Scientist: The target is a DUF1877 family protein from Pseudonocardiaceae: MSYVMQFWSVPVQQLTDRLRADGLGDIGRPDDDAARAVVAAVEEEATFLDSVQHGSSGGSWFRNELLTDAFGEDLADHLVDRDLAGIVWDEYPSIGWATNEELRAALDGLSDPTDELDEEDAEIVETILAAIRTVLDCGTDLVTVYT

The starting design is a 73-residue minibinder: NDDDDDADREFYELEEAFLGFQRFFVPYNRAFLANRAAASPAERVLHRILLAIYRPFFDVYMFAARDFRRAHQ

Structure prediction before any mutation:
């Protein structure tokens, strides 16, 4: 079974406003219909940038090792899941996000995020970096859908 | 047991189909975005069509994967 993280570009306030307008604000953990509605809102409001996939070991390796080692613990946590408009994620799919300012701060602290990674893992990190740089260039924020 | 095995097989078939499409679509989308300003009208239409396929395909996969994970907890 594979895991997939999609990267989307949008001002996070714009997505927040859409979710509240849809009646999804402050619902806590979404049921299936609400989770579908949140994903639909992302797809309608944001620009799809890229996707990465990883196999086998699951989300804890991806968050706690690959992303944390490359980008720091804070950004790694925010990319996997982050409360949005009072919606809380404790199951897949999850929504993560980071502001333009948070992304810039995280990248300013990096020197060699693919150091000592094998080719497959380095490609994942490079793809994420490219998505982040695109968001920084557009002046938007980054939103992820992770499953 | 038999029903569980059939559902697992159907999920893995769906997963293989989605990941196969994604292996094509993701590099295509990356190239399109890199050259967006120079894209012809035909290229823009093709991108719109392929994205309109990708989004519901991902949605079907995502919630099937959610169902699969719930069944194996």
């Amino acid at each position: 079974m594979s895991y997939v993280m999609q990267f989307w570009s949008v001002p996070v306030q714009q997505l927040t406003d859409r979710l509240r307008a849809d009646g999804l604000g402050d619902i806590g953990r979404p049921d299936d219909d609400a989770a579908r509605a949140v994903v639909a809102a992302v797809e309608e409001e944001a620009t799809f940038l890229d996707s990465v996939q990883h196999g086998s070991s699951g989300g804890s390796w991806f968050r706690n090792e690959l992303l944390t080692d490359a980008f720091g613990e804070d950004l790694a946590d925010h990319l996997v899941d982050r409360d949005l408009a009072g919606i809380v994620w404790d199951e897949y799919p999850s929504i993560g996000w980071a502001t333009n300012e948070e992304l810039r701060a995280a990248l300013d602290g990096l020197s060699d995020p693919t150091d000592e990674l094998d080719e497959e893992d380095a490609e994942i990190v490079e793809t994420i970096l490219a998505a982040i740089r695109t968001v920084l260039d557009c002046g938007t924020d980054l939103v992820t859908v992770y499953t | 047991n038999d029903d569980d095995d059939d559902a697992d097989r159907e999920f893995y078939e769906l997963e293989e189909a989605f990941l196969g499409f994604q292996r094509f679509f993701v590099p295509y989308n990356r190239a399109f975005l890199a050259n967006r300003a120079a894209a012809s009208p035909a290229e823009r239409v093709l991108h719109r069509i392929l994205l309109a396929i990708y989004r519901p395909f991902f949605d079907v996969y995502m919630f099937a994967a959610r169902d699969f994970r719930r069944a194996h907890q």

Where do they meet?

Colleague: Two binder helices cover target strands bearing Gln6, Phe48, Asp50 and Thr147, a helix bearing Asp32 and Glu43, and loops around Met1 and Glu91. All structures and changes in binding here are predicted, not measured.

Scientist: Take p.Val26Leu with p.Arg55Lys. Binder Val26 grazes target Asp50 and Ser51, while Arg55 lies against target Trp8 and Glu43, hydrogen-bonding to the latter's backbone. Better binder, worse, or equivalent?

Colleague: Better, as predicted, so this becomes the working design. Leu26 reaches target Phe48 and Ser51, and Lys55 keeps arginine's contacts. Leucine's longer hydrophobic reach may explain the gain, though neither replacement is tested alone.

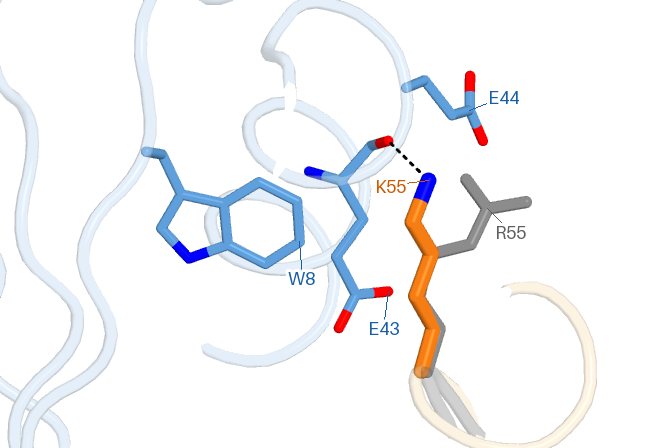
Binder p.Arg55Lys, old side chain gray and new orange, with target Trp8, Glu43 and Glu44 in blue. In every panel, a dashed line is a polar contact in that particular model; the text goes by what most predictions agree on, which may be fewer bonds.

Scientist: Rate p.Glu15Asn, p.Tyr61Asp and p.Arg70Trp for affinity. Binder Glu15 and Tyr61 hydrogen-bond to the target's Ser2 backbone, and Arg70 forms salt bridges with target Asp32 and Glu91.

Colleague: Strongly negative, by prediction. No reliable pose emerges, so the new contacts are unknown. Removing hydrogen bonds and charge pairs together plausibly costs too much.

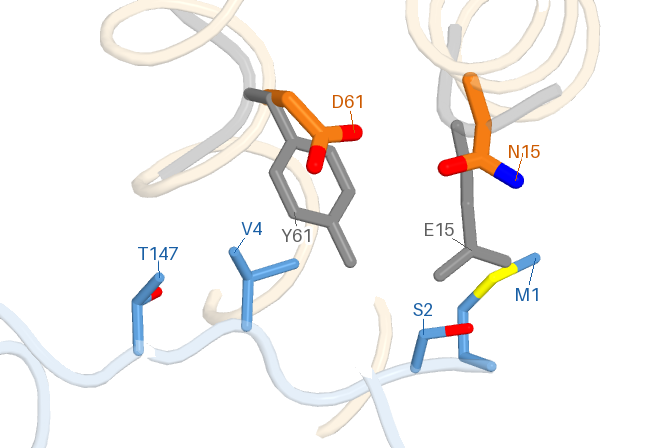
Binder p.Glu15Asn and p.Tyr61Asp with target Met1, Ser2, Val4 and Thr147.

Scientist: How do p.Arg30Lys and p.Lys55Pro affect affinity? Binder Arg30 pairs with target Asp50, and Lys55 meets target Trp8 and Glu43.

Colleague: Predicted affinity falls sharply. Lys30 keeps the salt bridge, but Pro55 loses target Trp8 and the bond to Glu43's backbone. Binder Phe25 and Asn29 also leave target Phe48. Proline may distort the second helix and shift the interface.

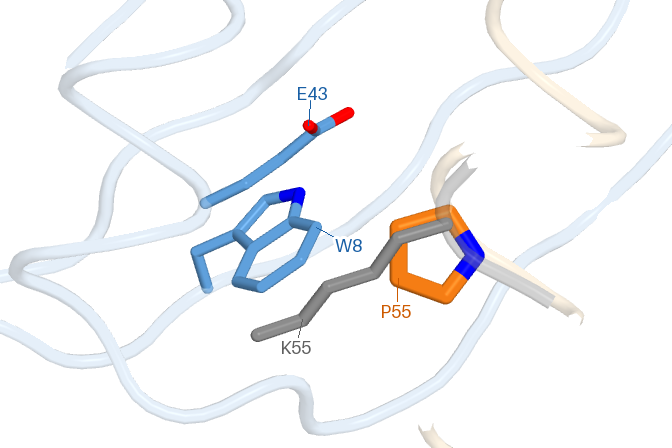
Binder p.Lys55Pro with target Trp8 and Glu43.

Scientist: Consider p.Glu15Leu with p.Leu26Met. Binder Glu15 touches target Met1 and Ser2, while Leu26 rests against target Phe48 and Ser51. Better, worse, or equivalent?

Colleague: A worse binder, as modelled. Met26 keeps both neighbours and adds target Asp50, but Leu15 only brushes target Ser2. Leucine's side chain cannot hydrogen-bond, which seems the likelier cost.

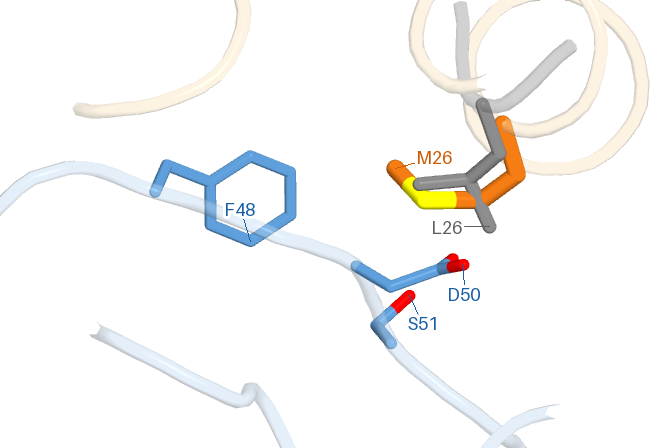
Binder p.Leu26Met with target Phe48, Asp50 and Ser51.

Scientist: Rate p.Gln22Thr, p.Lys55Trp and p.Met62Leu. Binder Gln22 hydrogen-bonds to target Ser51, Lys55 to the target's Glu43 backbone, and Met62 touches target Val39, Pro93 and Thr147.

Colleague: The computed effect is strongly negative. Leu62 keeps methionine's partners, but Thr22 merely skims target Gln53, and Trp55, though still against target Trp8 and Glu43, lacks the backbone bond. The lost hydrogen bonds may be responsible.

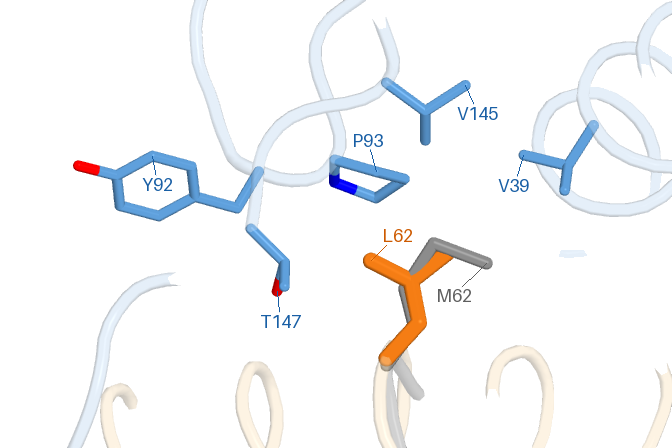
Binder p.Met62Leu with target Val39, Pro93 and Thr147.

Scientist: What do p.Leu19Ser, p.Leu26Gln and p.Arg69Leu do to affinity? Binder Leu19 grazes target Ser2, Val4 and Gln53; Leu26 covers target Phe48; Arg69 lies along target Met1, Tyr3 and Tyr92.

Colleague: Expected affinity drops steeply. Ser19 stays peripheral, Gln26 trades target Phe48 for a hydrogen bond to Ser51's backbone, and Leu69 loses target Tyr3. The new bond apparently cannot repay the lost contact with aromatic rings.

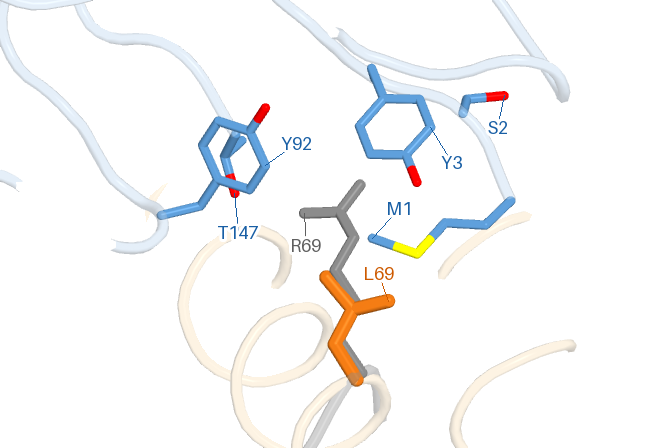
Binder p.Arg69Leu with target Met1, Tyr3 and Tyr92.

Scientist: Take p.Asn29Arg with p.Lys55Leu. Binder Asn29 touches target Phe48 and bonds to Leu49's backbone, as Lys55 does to that of target Glu43. Better, worse, or equivalent?

Colleague: Far worse in the prediction, with no dependable placement. Leucine cannot supply lysine's hydrogen bond, and arginine may be too long to stand in for asparagine.

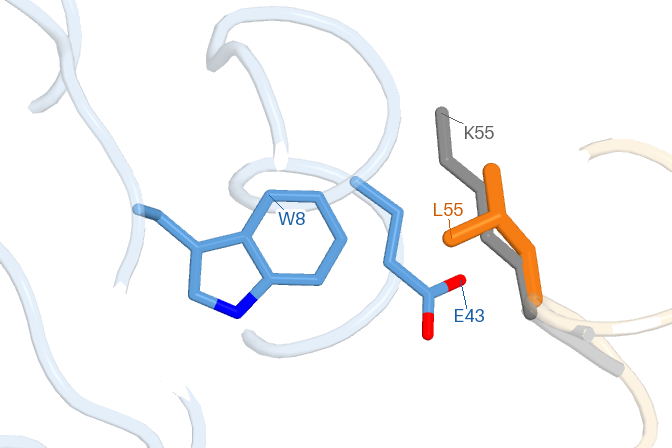
Binder p.Lys55Leu, laid onto the earlier design's pose, with target Trp8 and Glu43.

Scientist: Rate p.Asp59His with p.Tyr61Thr. Binder Asp59 sits near the like charge of target Glu43, and Tyr61 bonds to the target's Ser2 backbone.

Colleague: Strongly negative for modelled affinity. His59 hydrogen-bonds to target Glu43 and touches Arg36, Val39 and Ala40 on that helix, while Thr61 makes no lasting contact. Losing tyrosine's reach may outweigh those additions, although histidine could contribute to the loss.

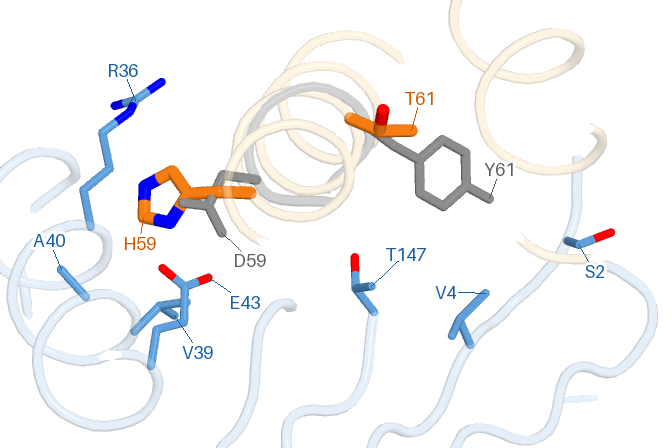
Binder p.Asp59His and p.Tyr61Thr with target Ser2, Arg36, Val39, Ala40 and Glu43.

Scientist: How does affinity respond to p.Arg30Glu, p.Leu33Met and p.Phe58Ala? Binder Arg30 pairs with target Asp50, Leu33 touches target Leu49, and Phe58 spans target Val4, Gln6, Val145 and Thr147.

Colleague: It is predicted to decrease greatly, and the candidate's position is uncertain. Glutamate would probably repel target Asp50, while alanine would leave a hollow where the ring sits.

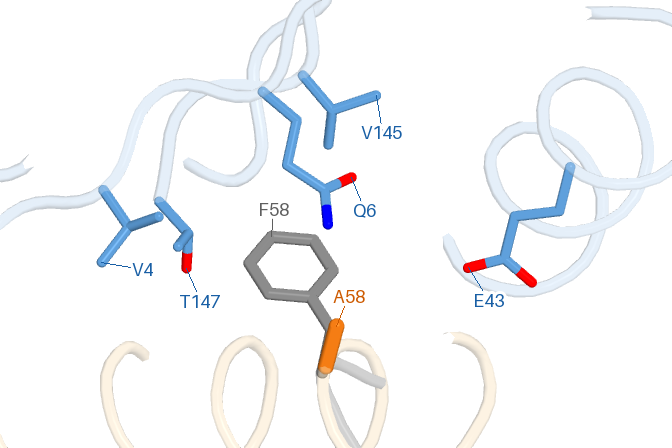
Binder p.Phe58Ala, laid onto the earlier design's pose, with target Val4, Gln6, Val145 and Thr147.

Scientist: Consider p.Tyr12Phe, p.Ile53Thr and p.Met62Ala. Binder Tyr12 brushes target Met1, Ile53 has no stable partner, and Met62 meets target Val39, Pro93 and Thr147. Better, worse, or equivalent?

Colleague: A better binder by prediction, and all three enter the working design. Phe12 settles against target Met1, Thr53 stays uninvolved, and Ala62 retains only target Thr147. Binder Tyr54, Tyr61 and Phe63 gain target Ser51, Thr147 and Val39 respectively, while Phe58 loses target Val4. Small alanine may let its neighbours seat more closely, but the credit belongs to the combination.

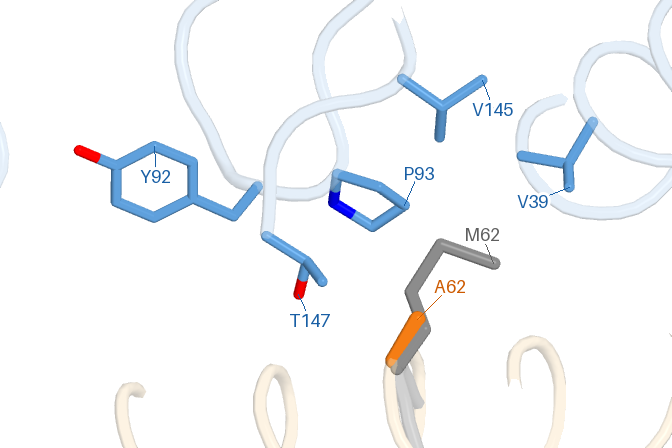
Binder p.Met62Ala with target Val39, Pro93 and Thr147.

Scientist: Rate p.Leu19Phe with p.Arg66Tyr. Binder Leu19 skims target Ser2, Val4 and Gln53; Arg66 forms salt bridges with target Asp32 and Glu91 and bonds to Tyr92's backbone.

Colleague: Negative, as computed. Phe19 contacts the same neighbours more fully. Tyr66 hydrogen-bonds to target Glu91 and lies along its loop, but the salt bridges vanish. This acidic patch seems to prefer a positive charge.

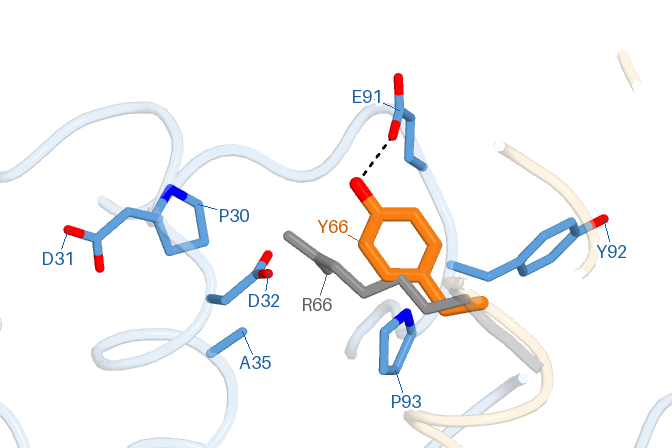
Binder p.Arg66Tyr with target Asp32, Glu91, Tyr92 and Pro93.

Scientist: How do p.Glu15Lys, p.Phe68Tyr and p.Arg70Leu affect affinity? Binder Glu15 bonds to target Ser2, Phe68 touches target Met1, and Arg70 pairs with target Asp32 and Glu91.

Colleague: Predicted affinity decreases. Tyr68 keeps its contact, but Lys15 only grazes target Met1 and Ser2, and Leu70 hardly reaches target Glu91. The missing hydrogen bond and salt bridges are both plausible causes.

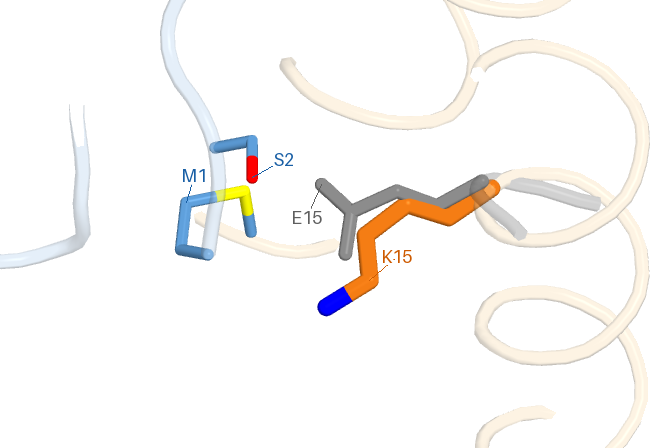
Binder p.Glu15Lys with target Met1 and Ser2.

Scientist: Take p.Glu15Ser, p.Phe58Ser and p.Ala62Val. Binder Glu15 meets target Met1 and Ser2, Phe58 covers target Gln6, Val145 and Thr147, and Ala62 touches that same threonine. Better, worse, or equivalent?

Colleague: Worse, as modelled. Ser15 loses steady contact, and Ser58 offers only a hydrogen bond to target Gln6. Val62 adds target Pro93 and a backbone bond to Thr147. Both serines are probably too short to cover the vacated surface.

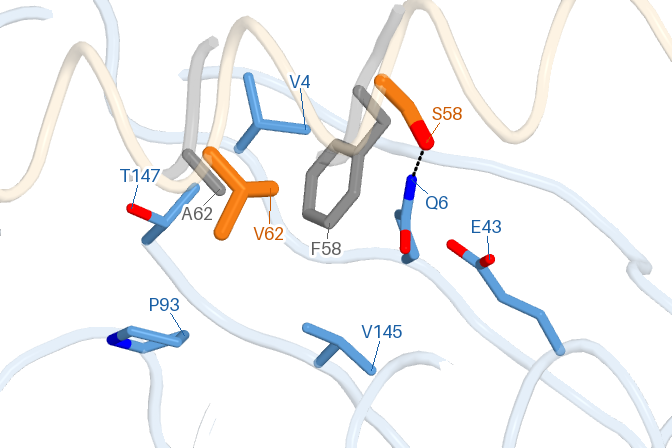
Binder p.Phe58Ser and p.Ala62Val with target Gln6, Pro93, Val145 and Thr147.

Scientist: Rate p.Tyr54Ser, p.Phe58Leu and p.Phe68Pro. Binder Tyr54 hydrogen-bonds to target Gln6 and Ser51 and leans on Phe48; Phe58 covers the target's strands; Phe68 touches target Met1.

Colleague: Strongly negative in the prediction, with no trustworthy pose to inspect. Stripping these rings probably removes substantial packing, and proline may also disrupt the helix.

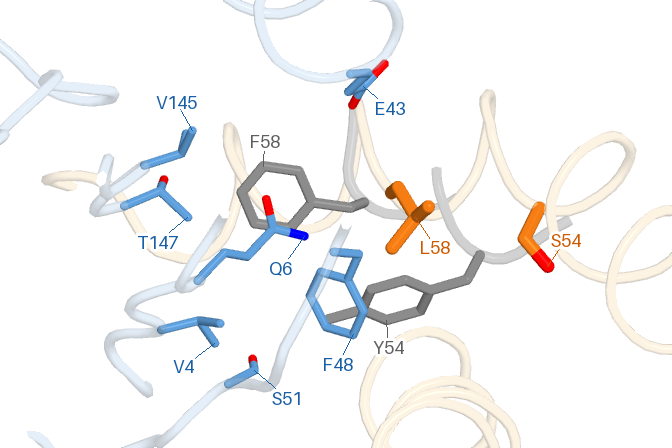
Binder p.Phe58Leu and p.Tyr54Ser, laid onto the earlier design's pose, with target Gln6, Phe48, Ser51 and Val145.

Scientist: What do p.Phe58Val and p.Asp59Ala do to affinity? Binder Phe58 meets target Gln6, Val145 and Thr147, while Asp59 neighbours target Glu43.

Colleague: Expected affinity decreases. Val58 reaches only target Gln6, and Ala59 lightly brushes target Val39 and Glu43. Binder Tyr54 also loses its bond to target Gln6. Any relief of charge repulsion seems insufficient to offset the missing ring.

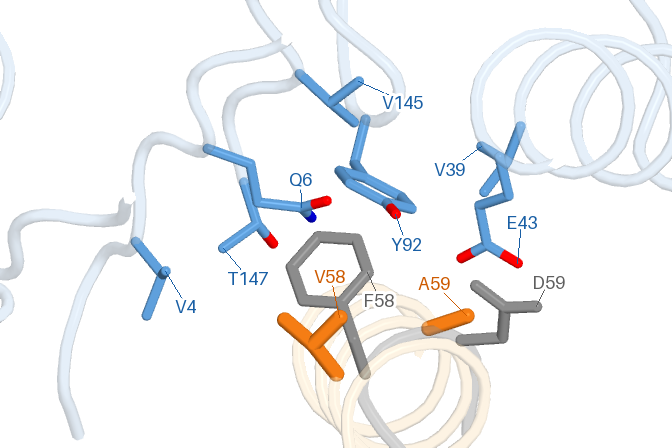
Binder p.Phe58Val and p.Asp59Ala with target Gln6, Val39, Glu43, Val145 and Thr147.

Scientist: Consider p.Glu15Arg, p.Arg30Glu and p.Leu33Ile. Binder Glu15 bonds to target Ser2, Arg30 pairs with target Asp50, and Leu33 now skims target Phe48 and Leu49. Better, worse, or equivalent?

Colleague: Far worse by prediction, and the candidate cannot be placed with confidence. The charge reversals are the likely culprits, with glutamate again facing the acidic target Asp50.

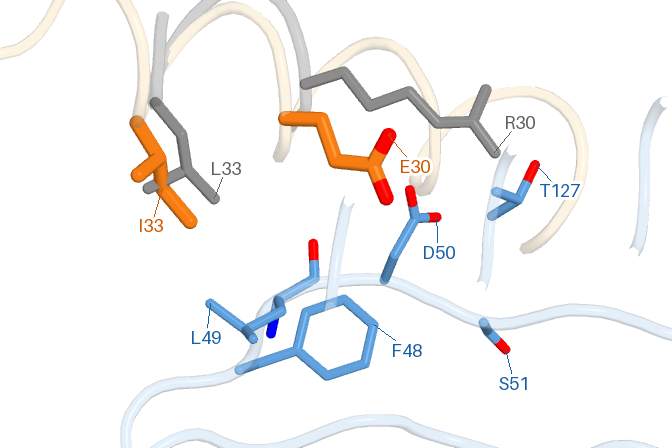
Binder p.Arg30Glu and p.Leu33Ile, laid onto the earlier design's pose, with target Phe48, Leu49 and Asp50.

Scientist: Which design comes out best overall?

Colleague: The one carrying p.Tyr12Phe, p.Val26Leu, p.Ile53Thr, p.Arg55Lys and p.Met62Ala. Its interface is confidently modelled, and it is predicted to bind far better than the start: NDDDDDADREFFELEEAFLGFQRFFLPYNRAFLANRAAASPAERVLHRILLATYKPFFDVYAFAARDFRRAHQ

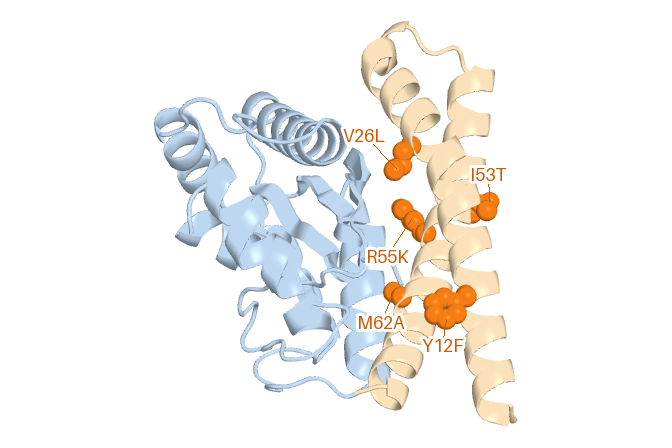
The whole final complex, target pale blue and binder pale orange, with side chains that differ from the start as orange spheres.

Scientist: What does this target want from a binder?

Colleague: The predictions favor hydrophobic cover for its strands: binder Phe25, Leu26, Leu51 and Tyr54 around target Phe48, and an aromatic ring at 58 over target Val145 and Thr147. Binder phenylalanines 11, 12 and 68 gather around target Met1, and alanine suffices at 62, beside Phe63 on the target's helix.

They also favor binder arginines at 30, facing target Asp50, and at 66 and 70, facing target Asp32 and Glu91, with Arg69 along target Tyr3 and Tyr92. Binder Glu15, Asn29, Lys55 and Tyr61 supply hydrogen bonds to the target's backbone.

Because the replacements come in groups, each preference is an inference. Still, the predictions argue against shrinking binder Phe58, putting an acid at 30, neutralizing 66 or 70, adding proline at 55 or 68, or trading those backbone bonds for hydrophobic bulk.